# Side-chain swaps in a minibinder against Deinococcus ComEA

The target was competence protein ComEA from Deinococcus, possibly a single domain of it.

Target sequence: MKSVPVRLLLAAALFAAPALTPALAQSSPAKPAAMSTMKVKKVNINTATLAQLQTIPGVGPKIAAEIVDYRPYNNLAKFRKEIGKYVKSAQLEKMVPYITLK

Starting minibinder: SEIEVAMAIYMLEWLVSIGYPPADVERFVEEFVERMERGELSPEEAEAKRLFEEYARTGDDEARKRFNRLQRELYEEWRRRNQ

Computed backbone of the complex, before any changes:
Amino acid sequence: MKSVPVRLLLAAALFAAPALTPALAQSSPAKPAAMSTMKVKKVNINTATLAQLQTIPGVGPKIAAEIVDYRPYNNLAKFRKEIGKYVKSAQLEKMVPYITLK
Amino acid sequence: SEIEVAMAIYMLEWLVSIGYPPADVERFVEEFVERMERGELSPEEAEAKRLFEEYARTGDDEARKRFNRLQRELYEEWRRRNQ
């Protein structure tokens, strides 16, 4: 038999990933009450899911996709530069209070 | 190769991080790796591999950005075909 195929390595990688997000690795067994009624208005543009990004006023499916495609964002200037290609500056500035990098 | 393993791990983590279902992402990446092992990548899949290799070799952030866009597009096309 020749070398072990890359699929063995893929299987190891798949099994290594879930420890950080057990809720994602498991089907949602019960709908727990959210940890709390958190009123976090800011969305982390480096880590949020596509659905979470769309909670930002003015961000639809197309803008959310552009946001994830151009990650990471080290500063807001990069966000303005890259996302400003798709959104007029008045709309872009309305998004800024709802985002965080951390 | 080590780069191909790194690419598969990156794809798994990145696609899950943006909100795609982990089971679907795992199947997509596994099938991608199988085609790569058989030399059966489509032109778009081959370009994604080239971009990741360029990023891995040079740290070129533009290559990484293009890879991310392309892997998301490949996943969404795959999901449409498989669902």

All structures and binding outcomes described here were computed, not measured.

## Helix 1 near the target's Leu50

Trial 1 put leucine in place of the binder's Ile18 and histidine in place of Glu26. Ile18 had packed against the target's Leu50 and Val68 and shared a backbone hydrogen bond with Leu50, while Glu26 had no steady partner. Predicted binding was weaker than for the starting design, which remained the incumbent. No reliable pose emerged, and the two swaps could not be separated.

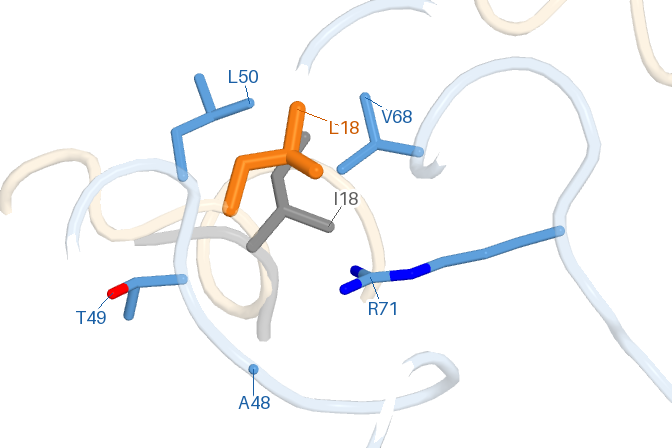
Leucine in place of Ile18 near Leu50 and Val68, with the old side chain gray, the new one orange and target residues blue. Dashes in these pictures mark polar contacts in a single prediction; some don't hold up in repeat predictions, and the text doesn't count them.

Trial 2 paired leucine in place of Ile18 with isoleucine in place of Ser17, which had grazed the target's Thr47, Ala48 and Thr49. The variant was a poorer predicted binder, and its placement was uncertain. The larger residue at 17 may have crowded that loop, but the leucine could equally have been responsible.

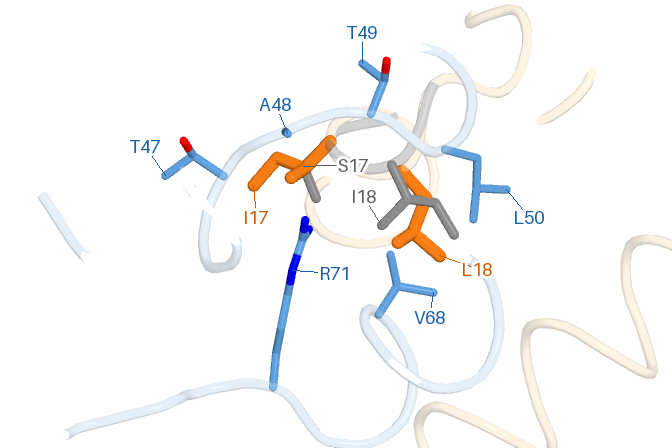
Isoleucine in place of Ser17 and leucine in place of Ile18, laid onto the earlier pose near the target's Thr47, Ala48, Thr49 and Leu50.

## Helix 4 near the target's Asp69

Trial 3 introduced lysine in place of the binder's Glu37, which had no stable contact, and tyrosine in place of Arg72, which had packed against the target's Ala65 and formed a salt bridge with its Asp69. Predicted affinity was lower, with no dependable pose. Tyrosine could not supply the positive charge, a plausible cause, although the lysine was not tested separately.

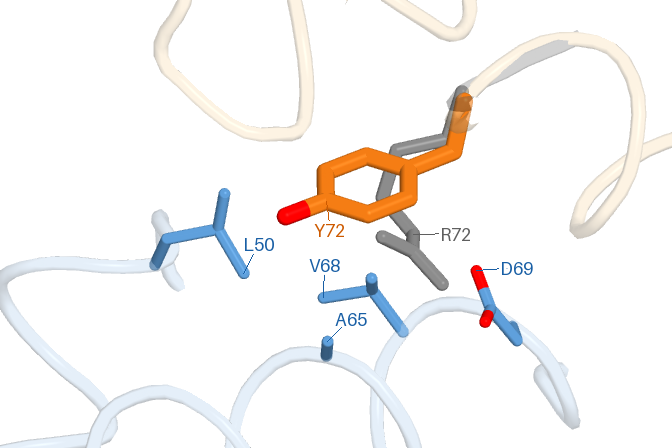
Tyrosine in place of Arg72, laid onto the earlier pose near the target's Ala65 and Asp69.

Trial 4 changed that salt-bridging residue alone, with glutamine in place of Arg72. This design was expected to be a weaker binder and could not be positioned reliably. Glutamine can donate hydrogen bonds but is shorter and neutral, which suggested that the target's Asp69 needed arginine's reach or charge.

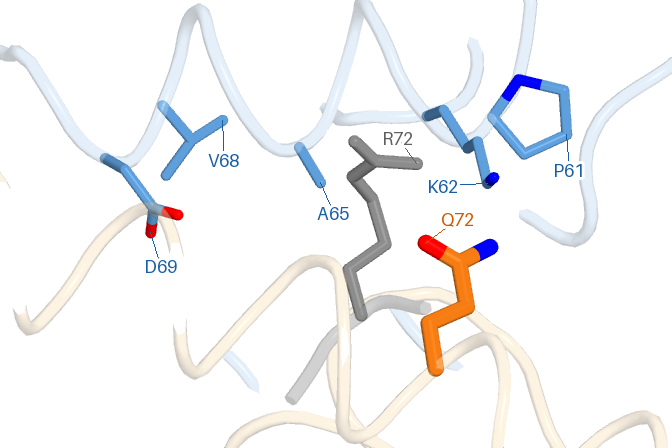
Glutamine in place of Arg72 near the target's Ala65 and Asp69.

## Helices 1 and 2

Trial 5 tested leucine in place of Ile18 by itself, at the contact with the target's Leu50 and Val68. It was inferior by the score and gave no trustworthy pose. The two residues are similarly hydrophobic, so shape probably mattered: isoleucine branches next to the backbone, leucine one carbon farther out. This swap could have accounted for the losses in trials 1 and 2.

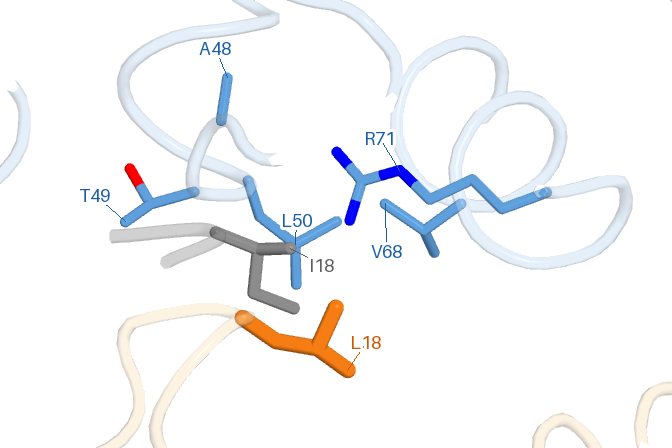
Leucine in place of Ile18 near the target's Thr49, Leu50 and Val68.

Trial 6 placed leucine in place of Ile3 and arginine in place of Glu13, two helix 1 positions without steady target contacts. The result was a far better predicted binder and became the incumbent, carrying both swaps forward. Neither new residue held a steady contact, so direct interactions did not explain the gain. Helix stability or overall charge may have contributed, and neither swap could be credited alone.

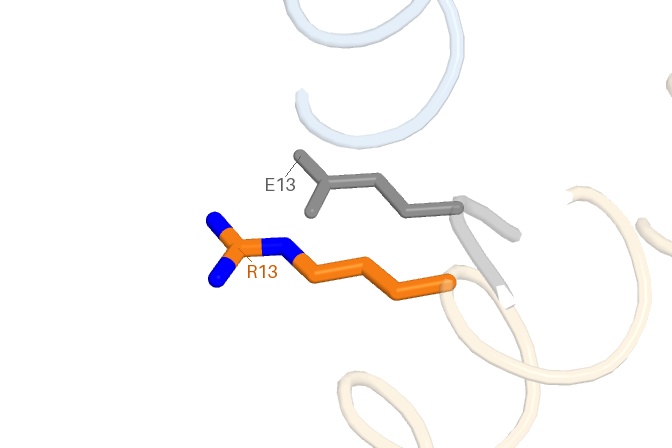
Arginine in place of Glu13, with no target residue close enough to be drawn.

Trial 7 combined valine in place of the binder's Ile9, which now packed against the target's Leu9, with proline in place of Ile18 at the Leu50 and Val68 contact. Predicted binding was much weaker than the incumbent's. Val9 only brushed the target's Ala13, whereas Pro18 kept the packing partners and the backbone hydrogen bond. Proline may have strained the end of helix 1, though the smaller valine could have contributed.

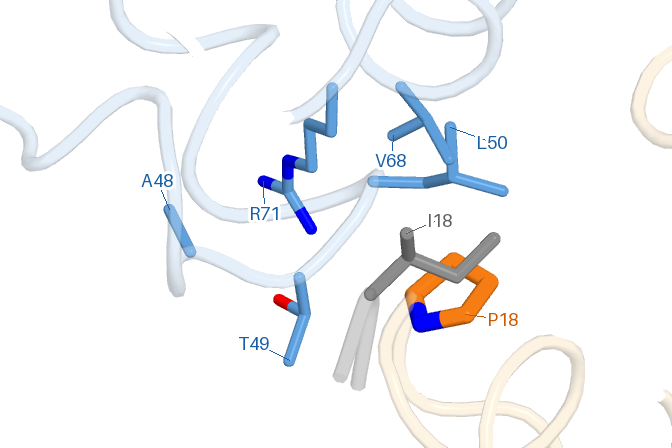
Proline in place of Ile18 near the target's Leu50 and Val68.

Trial 8 used serine in place of Glu26, a helix 2 residue that lightly touched the target's Arg7 in the incumbent. Predicted affinity fell. Ser26 had no steady contact, and the loss perhaps reflected removal of a negative charge near that arginine, or serine's weaker preference for helices.

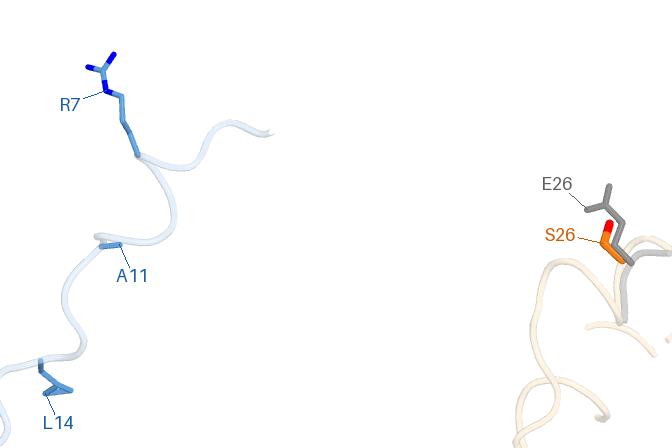
Serine in place of Glu26 near the target's Arg7, Ala11 and Leu14.

In trial 9, glutamate went in place of the binder's Ala23, which had no regular partner on the target. Predicted binding was essentially unchanged, and the incumbent stayed. Glu23 found no partner either, consistent with a position outside the interface.

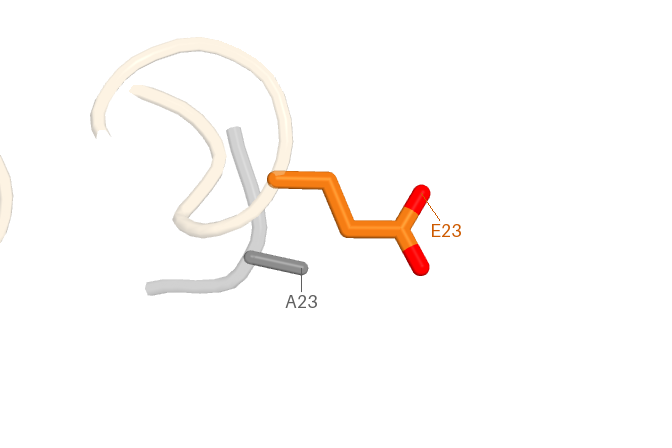
Glutamate in place of Ala23, with no target residue near enough to be drawn.

## The two sides of the Asp69 region

Trial 10 brought tyrosine in place of the binder's Pro22, then without a steady contact, and isoleucine in place of Arg72, the partner of the target's Ala65 and Asp69. The variant was far inferior by the score and had no credible pose. Removing the salt bridge fitted the earlier results at 72, although losing proline near the start of helix 2 may also have hurt.

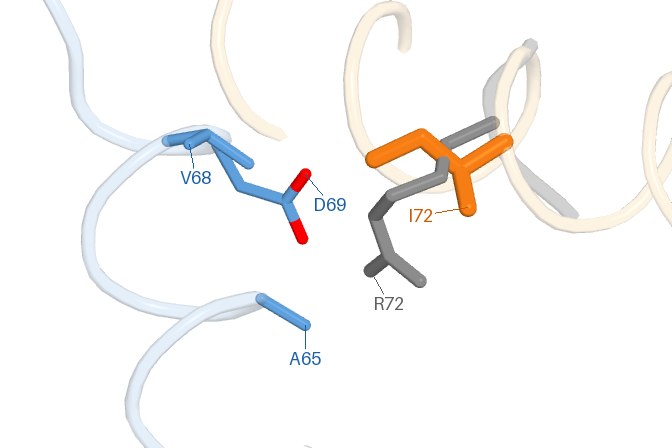
Isoleucine in place of Arg72, laid onto the earlier pose near the target's Ala65, Val68 and Asp69.

Trial 11 tried isoleucine in place of the binder's Lys65, which packed against the target's Asp69 and Tyr70. Predicted affinity was about level, so the swap was not kept. Ile65 packed only against Tyr70, while the binder's Arg69 regained a salt bridge to the target's Asp69 that the starting design had made. The lost and gained contacts may have offset each other.

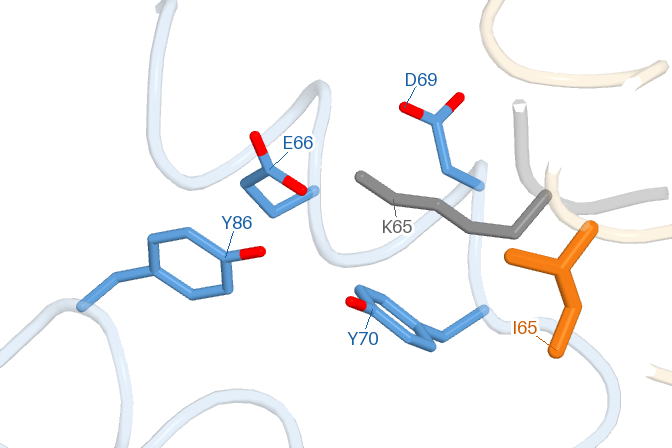
Isoleucine in place of Lys65 near the target's Glu66, Asp69, Tyr70 and Tyr86.

Trial 12 reversed a charge, with glutamate in place of the binder's Arg72 beside the target's Ala65 and Asp69. This was a much poorer predicted binder, with no settled pose. Two neighboring carboxylates would probably repel where a salt bridge had stood. Every replacement tried at 72 had removed the positive charge, and each variant had lost ground.

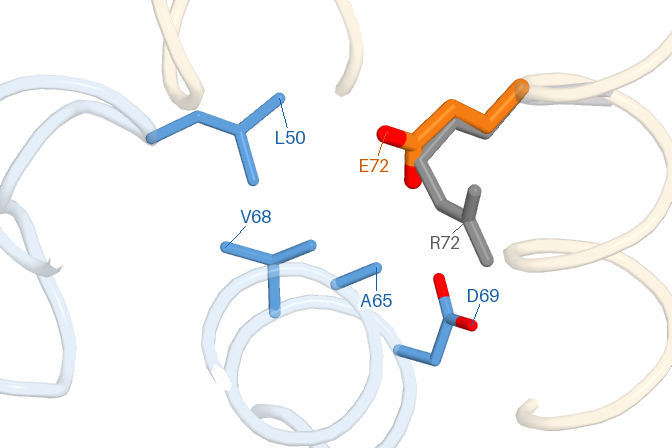
Glutamate in place of Arg72, laid onto the earlier pose near the target's Ala65 and Asp69.

Trial 13 set methionine in place of the binder's Ser17, which skimmed the target's Thr47, Ala48, Thr49 and Arg71. Predicted binding was far weaker. Met17 touched the same residues and Asn46, all only lightly. A long hydrophobic chain seemed to suit these largely polar loops poorly, adding bulk without firm packing.

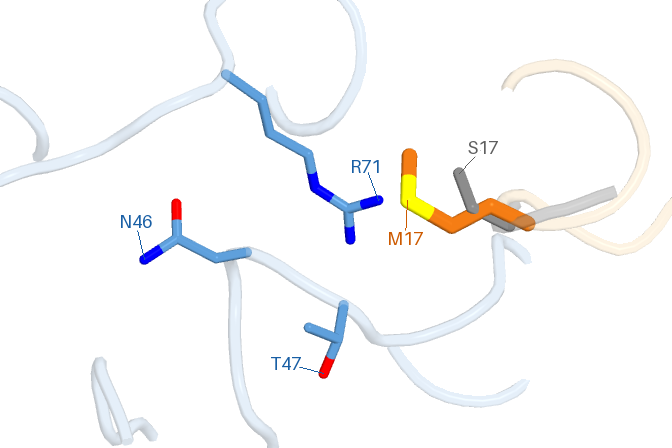
Methionine in place of Ser17 near the target's Asn46, Thr47 and Arg71.

Trial 14 had histidine in place of the binder's Lys65, against the target's Asp69 and Tyr70. It was expected to be a much stronger binder and became the incumbent, with His65 carried forward. Histidine kept both packing partners, and the binder's Arg69 regained its salt bridge to Asp69. Isoleucine had also restored that bridge without a gain, so the bridge alone seemed insufficient. A compact, polar, mostly neutral ring may have fitted both the aspartate and the tyrosine.

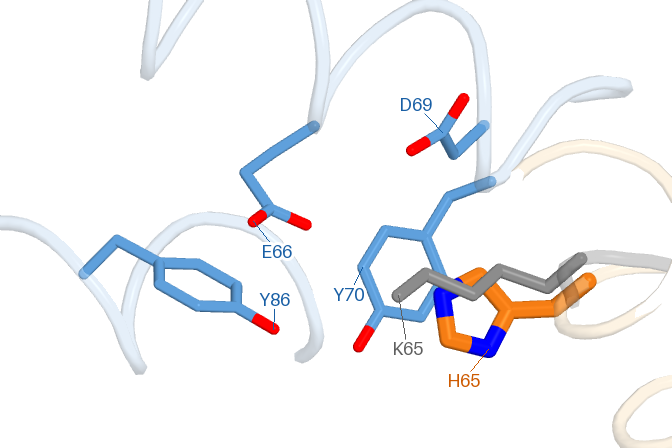
Histidine in place of Lys65 near the target's Glu66, Asp69, Tyr70 and Tyr86.

Trial 15 joined phenylalanine in place of the binder's Tyr20, a loop residue resting on the target's Leu50, with arginine in place of His65, beside the target's Asp69 and Tyr70. Predicted affinity was far lower. Both new residues kept their packing partners, but the binder's Arg69 lost its bridge to Asp69. As with lysine, a long positive chain at 65 may have disturbed that pairing, though the missing hydroxyl at 20 could not be excluded.

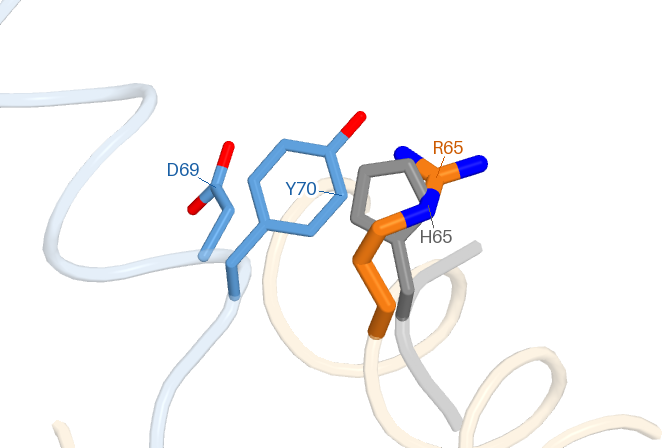
Arginine in place of His65 near the target's Asp69 and Tyr70.

## Contacts with the target's first helix and loops

Trial 16 put leucine in place of the binder's Ile9, which packed against the target's Leu9. Predicted binding was about the same, and the incumbent was retained. The new leucine merely grazed the target's Ala12 and Ala13. The original packing therefore looked dispensable, which made the proline the likelier cause of the loss in trial 7.

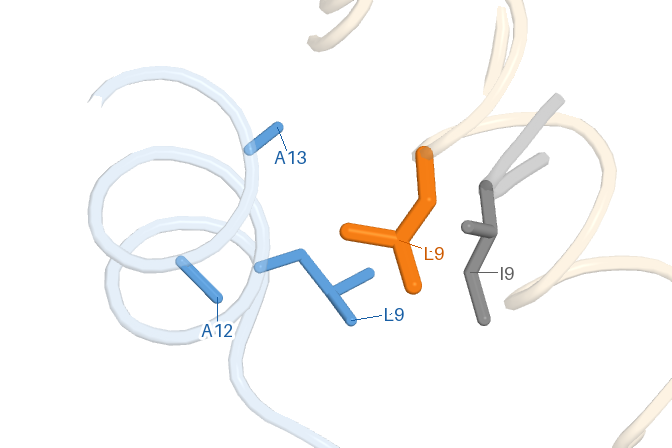
Leucine in place of Ile9 near the target's Leu9, Ala12 and Ala13.

Trial 17 altered the binder's loop after helix 1, with tyrosine in place of Gly19 and valine in place of Tyr20. Gly19 had just reached the target's Thr49, and Tyr20 had packed against its Leu50. The design was expected to be a far weaker binder, and no reliable pose was found. The turn may have needed glycine's backbone freedom, or valine may have been too short to cover Leu50.

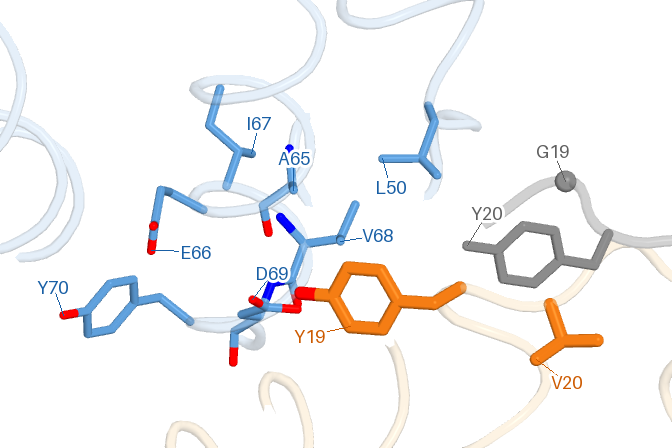
Tyrosine in place of Gly19 and valine in place of Tyr20, laid onto the earlier pose near the target's Leu50, Val68 and Asp69.

Trial 18 used histidine in place of the binder's Arg64, which lay against the target's Pro72. The variant was about equal by the score, and the incumbent stood. His64 only brushed the target's Arg71 and Pro72, and the salt bridge from the binder's Asp61 to the target's Lys78 disappeared. These contacts apparently contributed little.

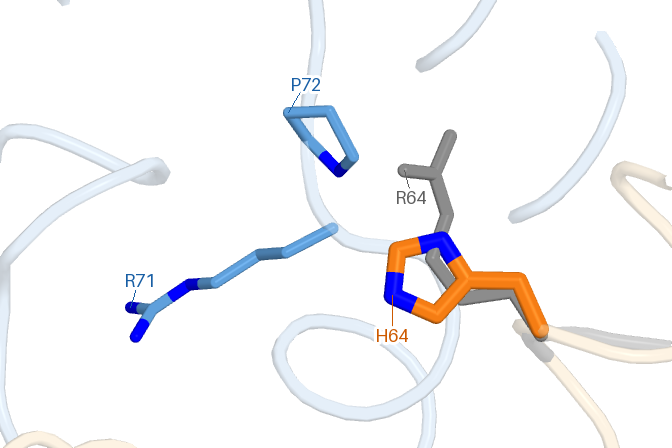
Histidine in place of Arg64 near the target's Arg71 and Pro72.

## The interface as a whole

The best design came from trial 14 and differed from the start at Leu3, Arg13 and His65. It was a far better predicted binder than the starting design, with a confidently modelled interface.

Final minibinder: SELEVAMAIYMLRWLVSIGYPPADVERFVEEFVERMERGELSPEEAEAKRLFEEYARTGDDEARHRFNRLQRELYEEWRRRNQ

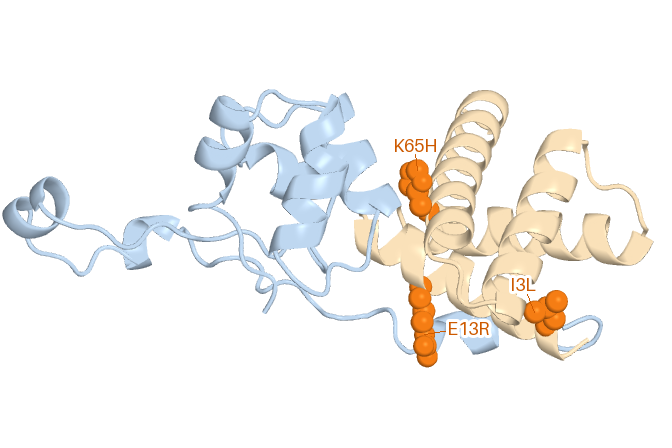
The whole final complex, with the target pale blue, the binder pale orange and the side chains that differ from the start as orange spheres.

The predictions favored positive charges facing the target's acidic helix. The binder's Arg72 paired with Asp69, and its Arg69, never swapped, paired with both Glu66 and Asp69. Its Asn68, also untested, hydrogen-bonded to the target's backbone at Asp69 and Arg71. At binder position 65, histidine's ring was preferred over lysine or isoleucine beside the target's Tyr70.

At the target's Leu50 and Val68, the predictions favored hydrophobic packing of a particular shape, with isoleucine at binder position 18, flanked in the model by Trp14 and Tyr20. The binder's Val5, Ile9, Leu12, Val29 and Val33 covered the target's N-terminal region, where position 9 tolerated leucine. Small serine was preferred at 17, and glutamate at 26 near the target's Arg7. Leu3 and Arg13 were favored as a pair despite lacking steady contacts, while binder positions 23 and 64 each tolerated the swap tried.

The predictions argued against a neutral or acidic residue at binder position 72, leucine at 18, bulk at 17 and serine at 26. Proline at 18, arginine at 65 and changes to the Gly19–Tyr20 turn also looked best avoided, although those were tested only in paired swaps.